Shaping a nanobody against an Asp23/Gls24 family protein

An arginine stands out from a helical face of this target, its long, positively charged side chain surrounded by binder residues. The target is an Asp23/Gls24 family envelope stress response protein from Mycolicibacterium, possibly just one domain of it.

Target sequence: MADDSIQDGLADPGGRGELVVLDRVAQRLAVHAARLTGGVHPHSAGLDRLTGRELPRATVSIAGDRARVQVTIAVGWPQPAIGVAAAVQRNVAEALRTYAALTVDRVDVAIDAVVDPMPSDRTVR

Starting nanobody: QVQLQESGGGLEQPGGSLRLSCATSGVISSFLFLGWYRQAPGKQRELVATFVKGKGPLYADFVEGRFTISRDNAKNTVYLQMNGLRPEDTAVYYCHADLLDRRSGDVEDYWGQGTQVTVSS

Predicted starting complex, target first:
């Protein structure tokens, strides 16, 4: 049984007509890698879904086969925030190398919220 | 456009197994991501496992090798085999797909209605 390579959709970064597609795919990979990292908590409040401020979120800038990534996350209290950020860096870089064939120059991780995973209701959020 | 329908949830004992199915109305190999989220009572929805188009699966750290995602292209169905079930796996499990519109570059999310998995303590 043949598994299709990502080259037909994801791993062909040099294709002239697909550059926009690669950027979006890389952005989605980064978001998914962050979501899968232990300690990263999904975070959406009020109008965040409508304005694209849901967490985790990522931007990926690609030049040739090289990528720079900015990831913004929420961390679930009381997780060790620095450790979570480091794991996000590793997982995002690995996903982009493995599934998008990108050389990752850097992954910057910002922690924008610390969330109680079992909040009491009504105070905020 | 795309419809996702989960099945296979139920009540199980710790250490037990369940297999979830998600039938899709789309061509399964065309999805950029196709997989499973879960939502436990009082918690937000979290990603469990997903296929990456043309590649392989990704798993959340909490899966710890207990779950396996698989697919049957002929049936347009993705599966989640869950072994070693624990009470903290109790949740509604949702099938989820990302579809990339190659012409616009937009990504559209599709969700199923969910299937309940309950693991007794």
């Amino acid at each position: 049984m043949a598994d299709d390579s990502i080259q037909d959709g994801l791993a062909d970064p040099g294709g002239r007509g697909e550059l926009v597609v690669l950027d979006r795919v890389a952005q989605r990979l980064a978001v998914h890698a962050a979501r899968l990292t232990g300690g990263v908590h999904p975070h959406s409040a009020g109008l965040d879904r409508l304005t694209g401020r849901e967490l985790p979120r990522a931007t990926v800038s690609i030049a040739g086969d090289r990528a720079r990534v900015q990831v913004t996350i929420a961390v679930g209290w009381p997780q060790p925030a620095i450790g979570v950020a480091a794991a996000v860096q590793r997982n995002v870089a690995e996903a982009l190398r493995t599934y998008a064939a990108l050389t990752v120059d850097r992954v910057d991780v910002a922690i924008d919220a610390v969330v109680d995973p079992m909040p009491s209701d009504r105070t905020v959020r | 456009q795309v419809q996702l329908q989960e099945s296979g949830g139920g009540l199980e004992q710790p250490g037990g197994s369940l297999r979830l199915s998600c039938a899709t109305s789309g061509v399964i190999s065309s999805f950029l991501f196709l997989g499973w989220y879960r939502q436990a009572p009082g918690k937000q929805r979290e990603l469990v496992a997903t296929f990456v188009k043309g590649k392989g699966p990704l798993y959340a750290d909490f899966v710890e090798g207990r779950f396996t995602i698989s697919r049957d292209n002929a049936k347009n169905t993705v599966y989640l085999q869950m072994n070693g079930l624990r009470p903290e796996d109790t949740a509604v499990y949702y099938c989820h797909a990302d579809l990339l519109d190659r012409r616009s570059g937009d990504v559209e999310d599709y969700w199923g209605q969910g299937t309940q998995v309950t693991v007794s303590s």

Every structure and outcome here is a computed estimate, and nothing has been measured. Numbering runs sequentially along each chain, without an antibody numbering scheme.

That arginine is Arg28, and it starts out paired with the binder's Asp98. Each round makes replacements in the template, meaning the best design so far.

Round one is p.Leu34Ile, at a CDR1 residue with no steady target contact. On this prediction, it would make binding stronger, and it enters the template. Ile34 makes no steady contact either, but the binder's Asp61 now meets target Thr37, and its Leu100 meets target Val21. The effect is presumably indirect.

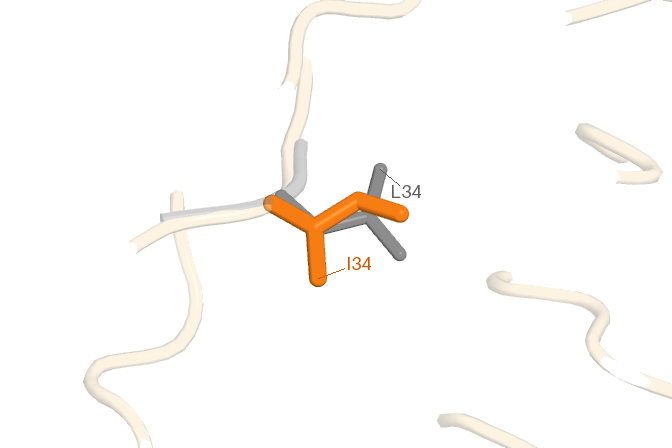
The p.Leu34Ile site, with no target residue nearby; close-ups show old side chains in gray, new ones in orange and target residues in blue. Here and below, any dashes link polar atoms that lie close in one sampled model; only those that persist from model to model count as bonds in the text.

Round two tries p.Phe33Thr in CDR1, where the ring lies against the target's Arg28, Leu29 and His32. With threonine present, the predicted hold loosens sharply. No reliable pose emerges, perhaps because so small a side chain cannot cover that patch.

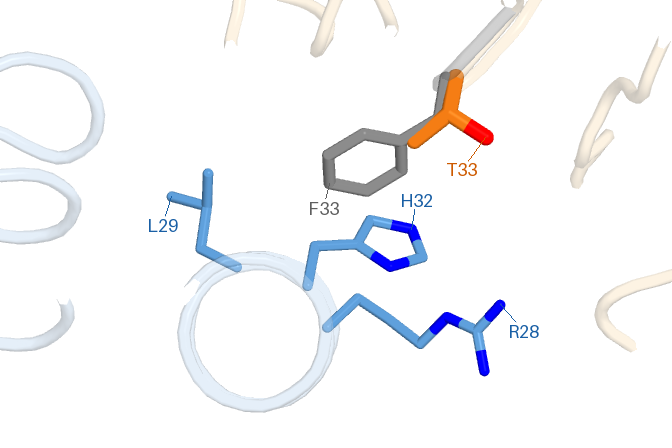
p.Phe33Thr overlaid on the template's pose, with target Arg28, Leu29 and His32.

Round three combines p.Phe33Tyr, at the same ring, with p.Pro57Ile in CDR2, where the backbone hydrogen-bonds to target Tyr99. This is probably a far worse binder. It cannot be placed with confidence, and either the added hydroxyl or the loss of proline's rigidity could be responsible.

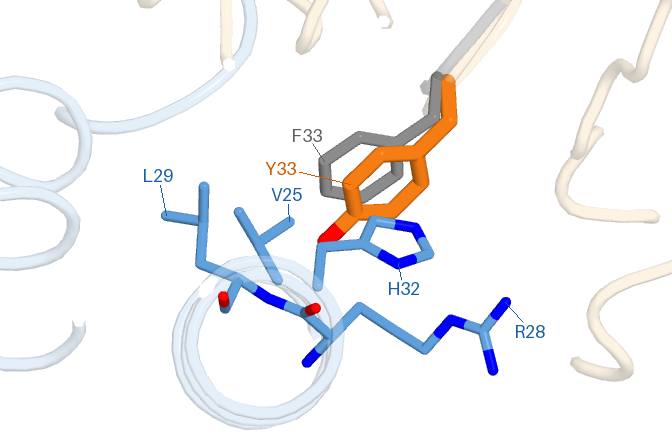
p.Phe33Tyr overlaid on the template's pose, with target Val25, Arg28, Leu29 and His32.

Round four makes p.Val107Ile and p.Glu108Asp in CDR3. Val107 rests on target Arg24, while Glu108 has no steady partner. The pair is predicted to strengthen binding, and both are kept. Ile107 reaches target Arg24, Val25 and Arg28, Asp108 stays free, and the binder's Lys53 gains a backbone hydrogen bond with target Ile6. Isoleucine's extra carbon plausibly helps, though the replacements are not tested apart.

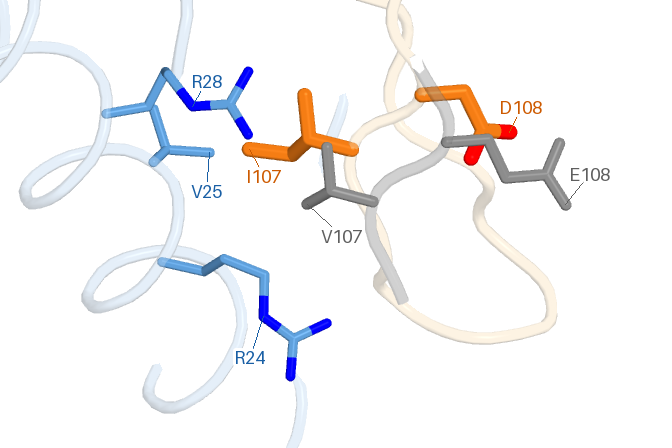
p.Val107Ile and p.Glu108Asp, with target Arg24, Val25 and Arg28.

Round five brings p.Gly54Ser and p.Asp98Asn. Gly54, in CDR2, shares a backbone hydrogen bond with target Asp4, and Asp98, in CDR3, has its salt bridge to Arg28 and a hydrogen bond to target His32. With both changed, the modelled grip weakens greatly. Ser54 loses its contact, Asn98 only grazes Arg28 and His32, and the Lys53 bond goes, although Ile107 gains a backbone bond to Arg28. Removing the charge is a likely cause, but serine may also strain the loop.

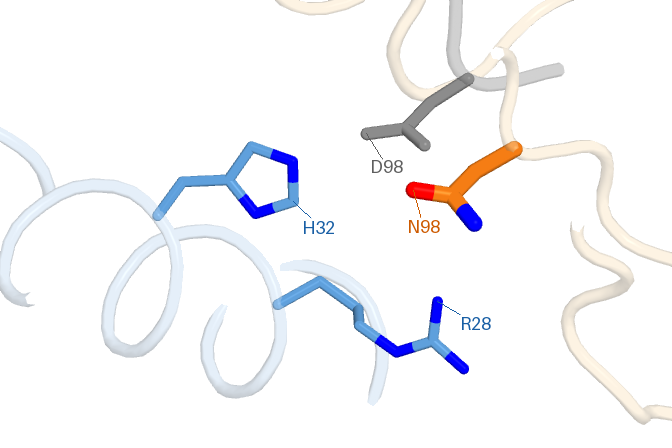
p.Asp98Asn, with target Arg28 and His32.

Round six tests p.Leu100Phe and p.Ile107Val in CDR3, where Leu100 touches target Val21 and Ile107 spans Arg24, Val25 and Arg28. The result is probably a much poorer binder. Phe100 still meets Val21, but Val107 keeps only Arg28, and the pose shifts, breaking the Lys53 bond and Asp98's bond to His32. The bulkier ring and the shorter side chain may both contribute.

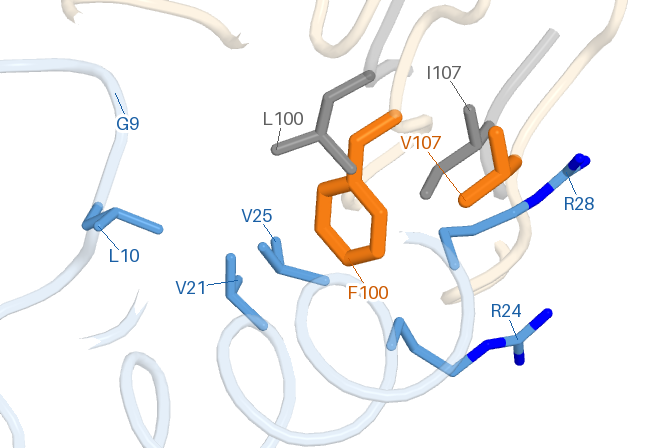
p.Leu100Phe and p.Ile107Val, with target Val21, Arg24, Val25 and Arg28.

Round seven changes that same isoleucine alone, with p.Ile107Thr. On this prediction, binding would be weaker. Thr107 touches only Arg28, the binder shifts, and the same hydrogen bonds disappear. A short, polar residue seems a poor match for Val25 and the hydrocarbon stems of the arginines.

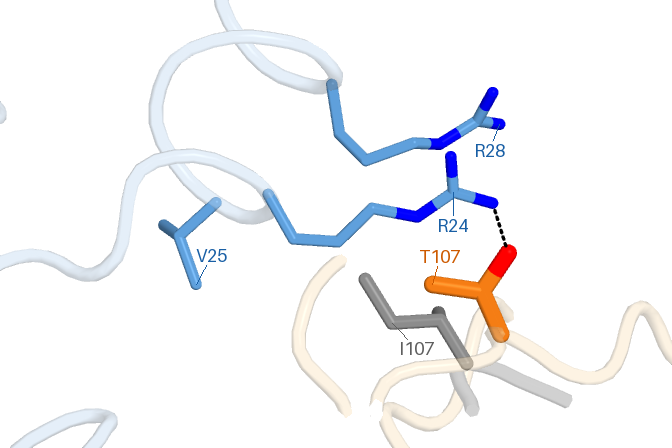
p.Ile107Thr, with target Arg24, Val25 and Arg28.

Round eight pairs p.Phe31Leu, at a CDR1 residue with no steady contact, with p.Asp98Glu, at the partner of Arg28 and His32. Provided both are present, the predicted hold tightens, so they join the template. Leu31 stays off the target, while Glu98 keeps the salt bridge and hydrogen bond. The pose moves, giving up the Lys53 bond and Leu100's packing on Val21. Glutamate's longer reach may suit the site, but the contacts do not explain the gain or say which replacement earns it.

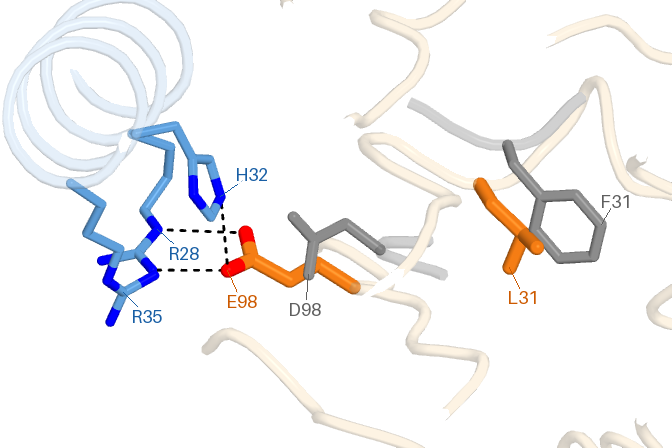
p.Phe31Leu and p.Asp98Glu, with target Arg28, His32 and Arg35.

Round nine applies p.Gly56Ser and p.Leu58Phe to CDR2. Gly56 brushes target Tyr99, and Leu58 nestles against target Leu36 and Tyr99. This variant probably binds far less well. Its position on the target is uncertain; the ring may be too bulky, or the loop may need glycine's flexibility.

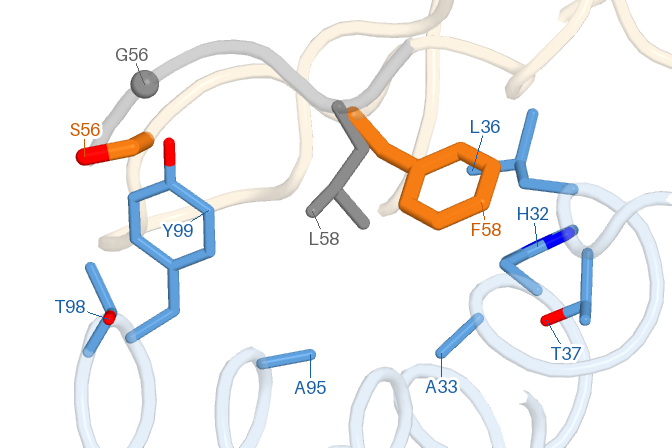
p.Gly56Ser and p.Leu58Phe overlaid on the template's pose, with target Leu36, Ala95 and Tyr99.

Round ten introduces p.Phe33Ile and p.Leu100Val. Phe33 covers Arg28, Leu29 and His32, while Leu100 now only skims Val21, Arg24 and Val25. Predicted binding becomes much weaker. Ile33 misses Leu29, and Val100 just grazes Arg24. The shifted binder picks up some packing elsewhere, but its Val52 leaves target Tyr99 and Glu98 loses His32. Isoleucine may not fill the ring's space, though valine could share the blame.

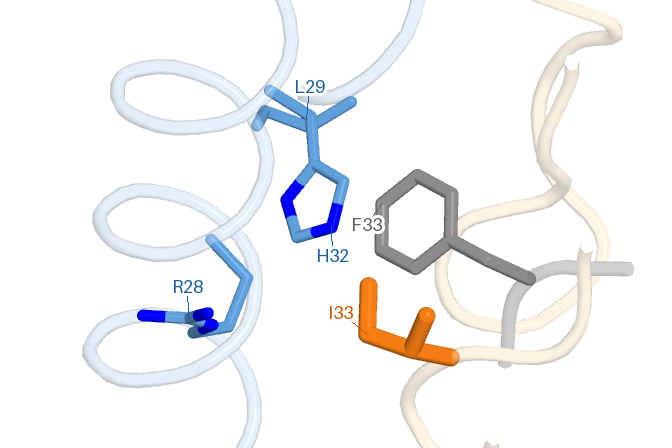
p.Phe33Ile, with target Arg28, Leu29 and His32.

Round eleven is p.Glu98Phe, replacing the acid bonded to Arg28 and His32. With it, the computed hold slackens greatly. Phe98 lies against both residues, but the binder adopts a different pose. Packing apparently cannot substitute for the charge pair and hydrogen bond.

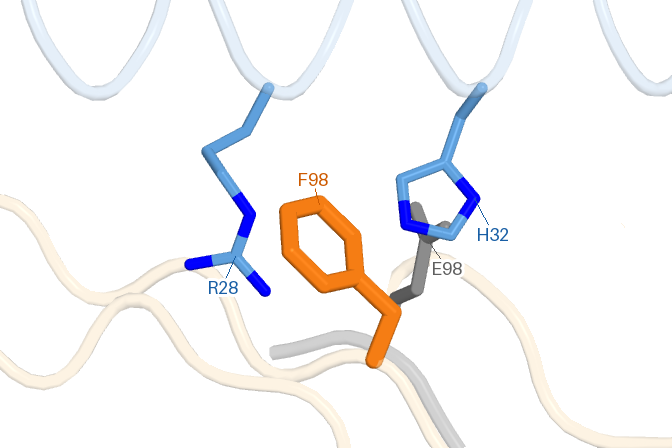
p.Glu98Phe, with the earlier binder overlaid on the new pose beside target Arg28 and His32.

Round twelve makes p.Pro57Met, where the backbone bonds to target Tyr99. It probably yields a far worse binder. That bond survives, and Leu100 regains Val21 as the pose shifts, so the contacts offer little explanation. Proline may be holding CDR2 in shape.

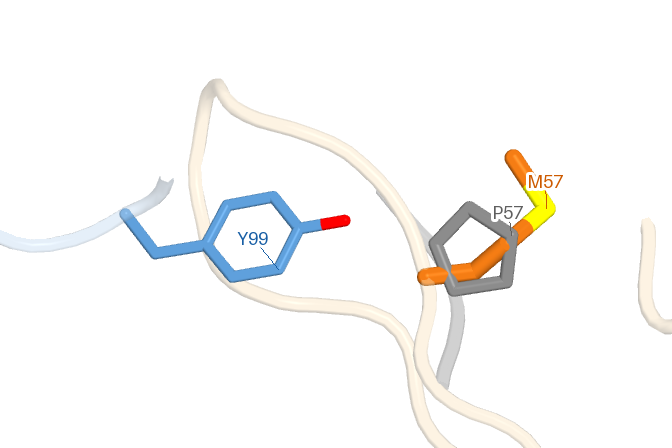
p.Pro57Met, with target Tyr99.

Round thirteen tries p.Leu58Trp and p.Gly105Ser. Leu58 sits against Leu36 and Tyr99, and the backbone of Gly105, in CDR3, hydrogen-bonds to Arg24. On this prediction, the pair would weaken binding drastically. No dependable pose is found. As in round nine, a larger ring accompanies a lost glycine, so crowding and backbone strain cannot be separated.

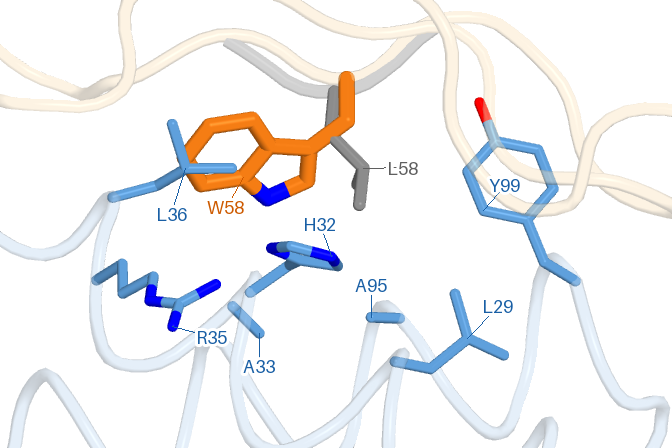
p.Leu58Trp overlaid on the template's pose, with target His32, Leu36 and Tyr99.

Round fourteen combines p.Glu98Leu with p.Ile107Ala. Glu98 engages Arg28 and His32, and Ile107 leans on Arg24 and Arg28. With these replacements, the expected hold becomes far looser. The binder has no convincing placement, plausibly because Arg28 loses its charge partner and a packing neighbor at once.

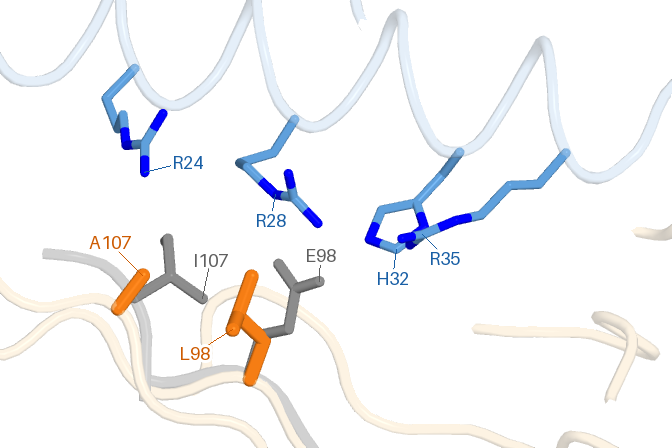
p.Glu98Leu and p.Ile107Ala overlaid on the template's pose, with target Arg24, Arg28 and His32.

Round fifteen is p.Leu99Lys, at a CDR3 residue with no steady target contact. This is probably neutral for binding, and the template stands. The pose shifts and Leu100 meets Val21, but Lys99 stays clear of the target, which may be why its charge is tolerated.

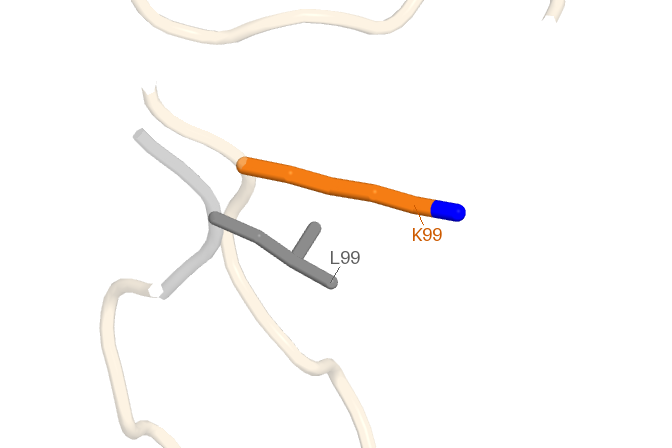
The p.Leu99Lys site, with no target residue nearby.

Round sixteen tests p.Leu32Gln in CDR1, where leucine touches target Val25 and Arg28. Predicted binding is about the same, and the replacement is not kept. In a shifted pose, Gln32 retains only Val25, suggesting that this position's contact with Arg28 is dispensable.

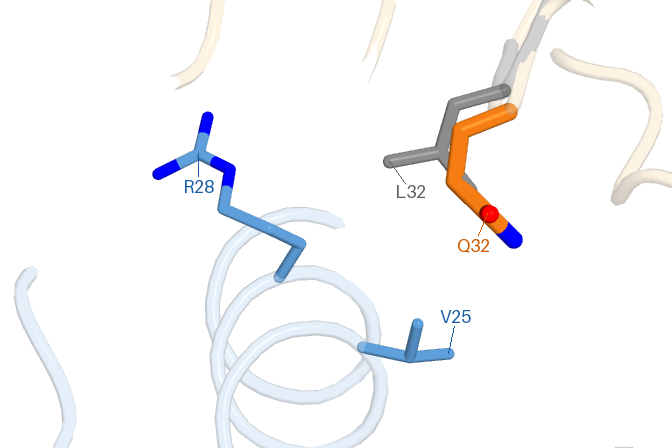
p.Leu32Gln, with target Val25 and Arg28.

The best design is the template from round eight, carrying p.Phe31Leu, p.Leu34Ile, p.Asp98Glu, p.Val107Ile and p.Glu108Asp. It is predicted to bind far better than the start, with a confidently modelled interface.

Final nanobody: QVQLQESGGGLEQPGGSLRLSCATSGVISSLLFIGWYRQAPGKQRELVATFVKGKGPLYADFVEGRFTISRDNAKNTVYLQMNGLRPEDTAVYYCHAELLDRRSGDIDDYWGQGTQVTVSS

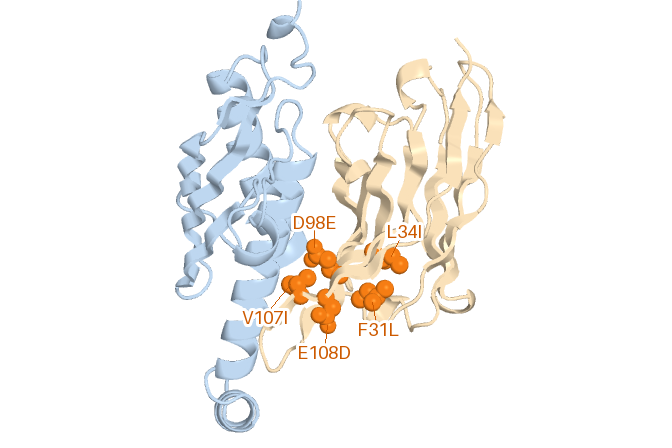
The final complex, with the target pale blue, the binder pale orange and the changed side chains as orange spheres.

The predictions favor a binder that surrounds the target's Arg28: an acid at position 98 that also reaches His32, phenylalanine at 33 across Arg28, Leu29 and His32, and isoleucine at 107 against Arg24 and Arg28. Around target Leu36 and Tyr99, they favor keeping Pro57 and, less certainly, Leu58. The binder's framework completes the interface, with Tyr37 bonding to target Arg35, Gln44 against His41 and Pro42, Leu47 against His32, Arg35 and Leu36, and Asp61 bonding to the backbone of Leu36 and Gly38, though none of these is varied.

Binder positions 32 and 99 each tolerate a polar replacement. The changes to avoid are an uncharged residue at 98, a smaller one at 33 or 107, and loss of Pro57. Aromatic rings at 58 or 100, tyrosine at 33 and serine in place of the loop glycines also look unfavorable, but that evidence comes only from paired replacements.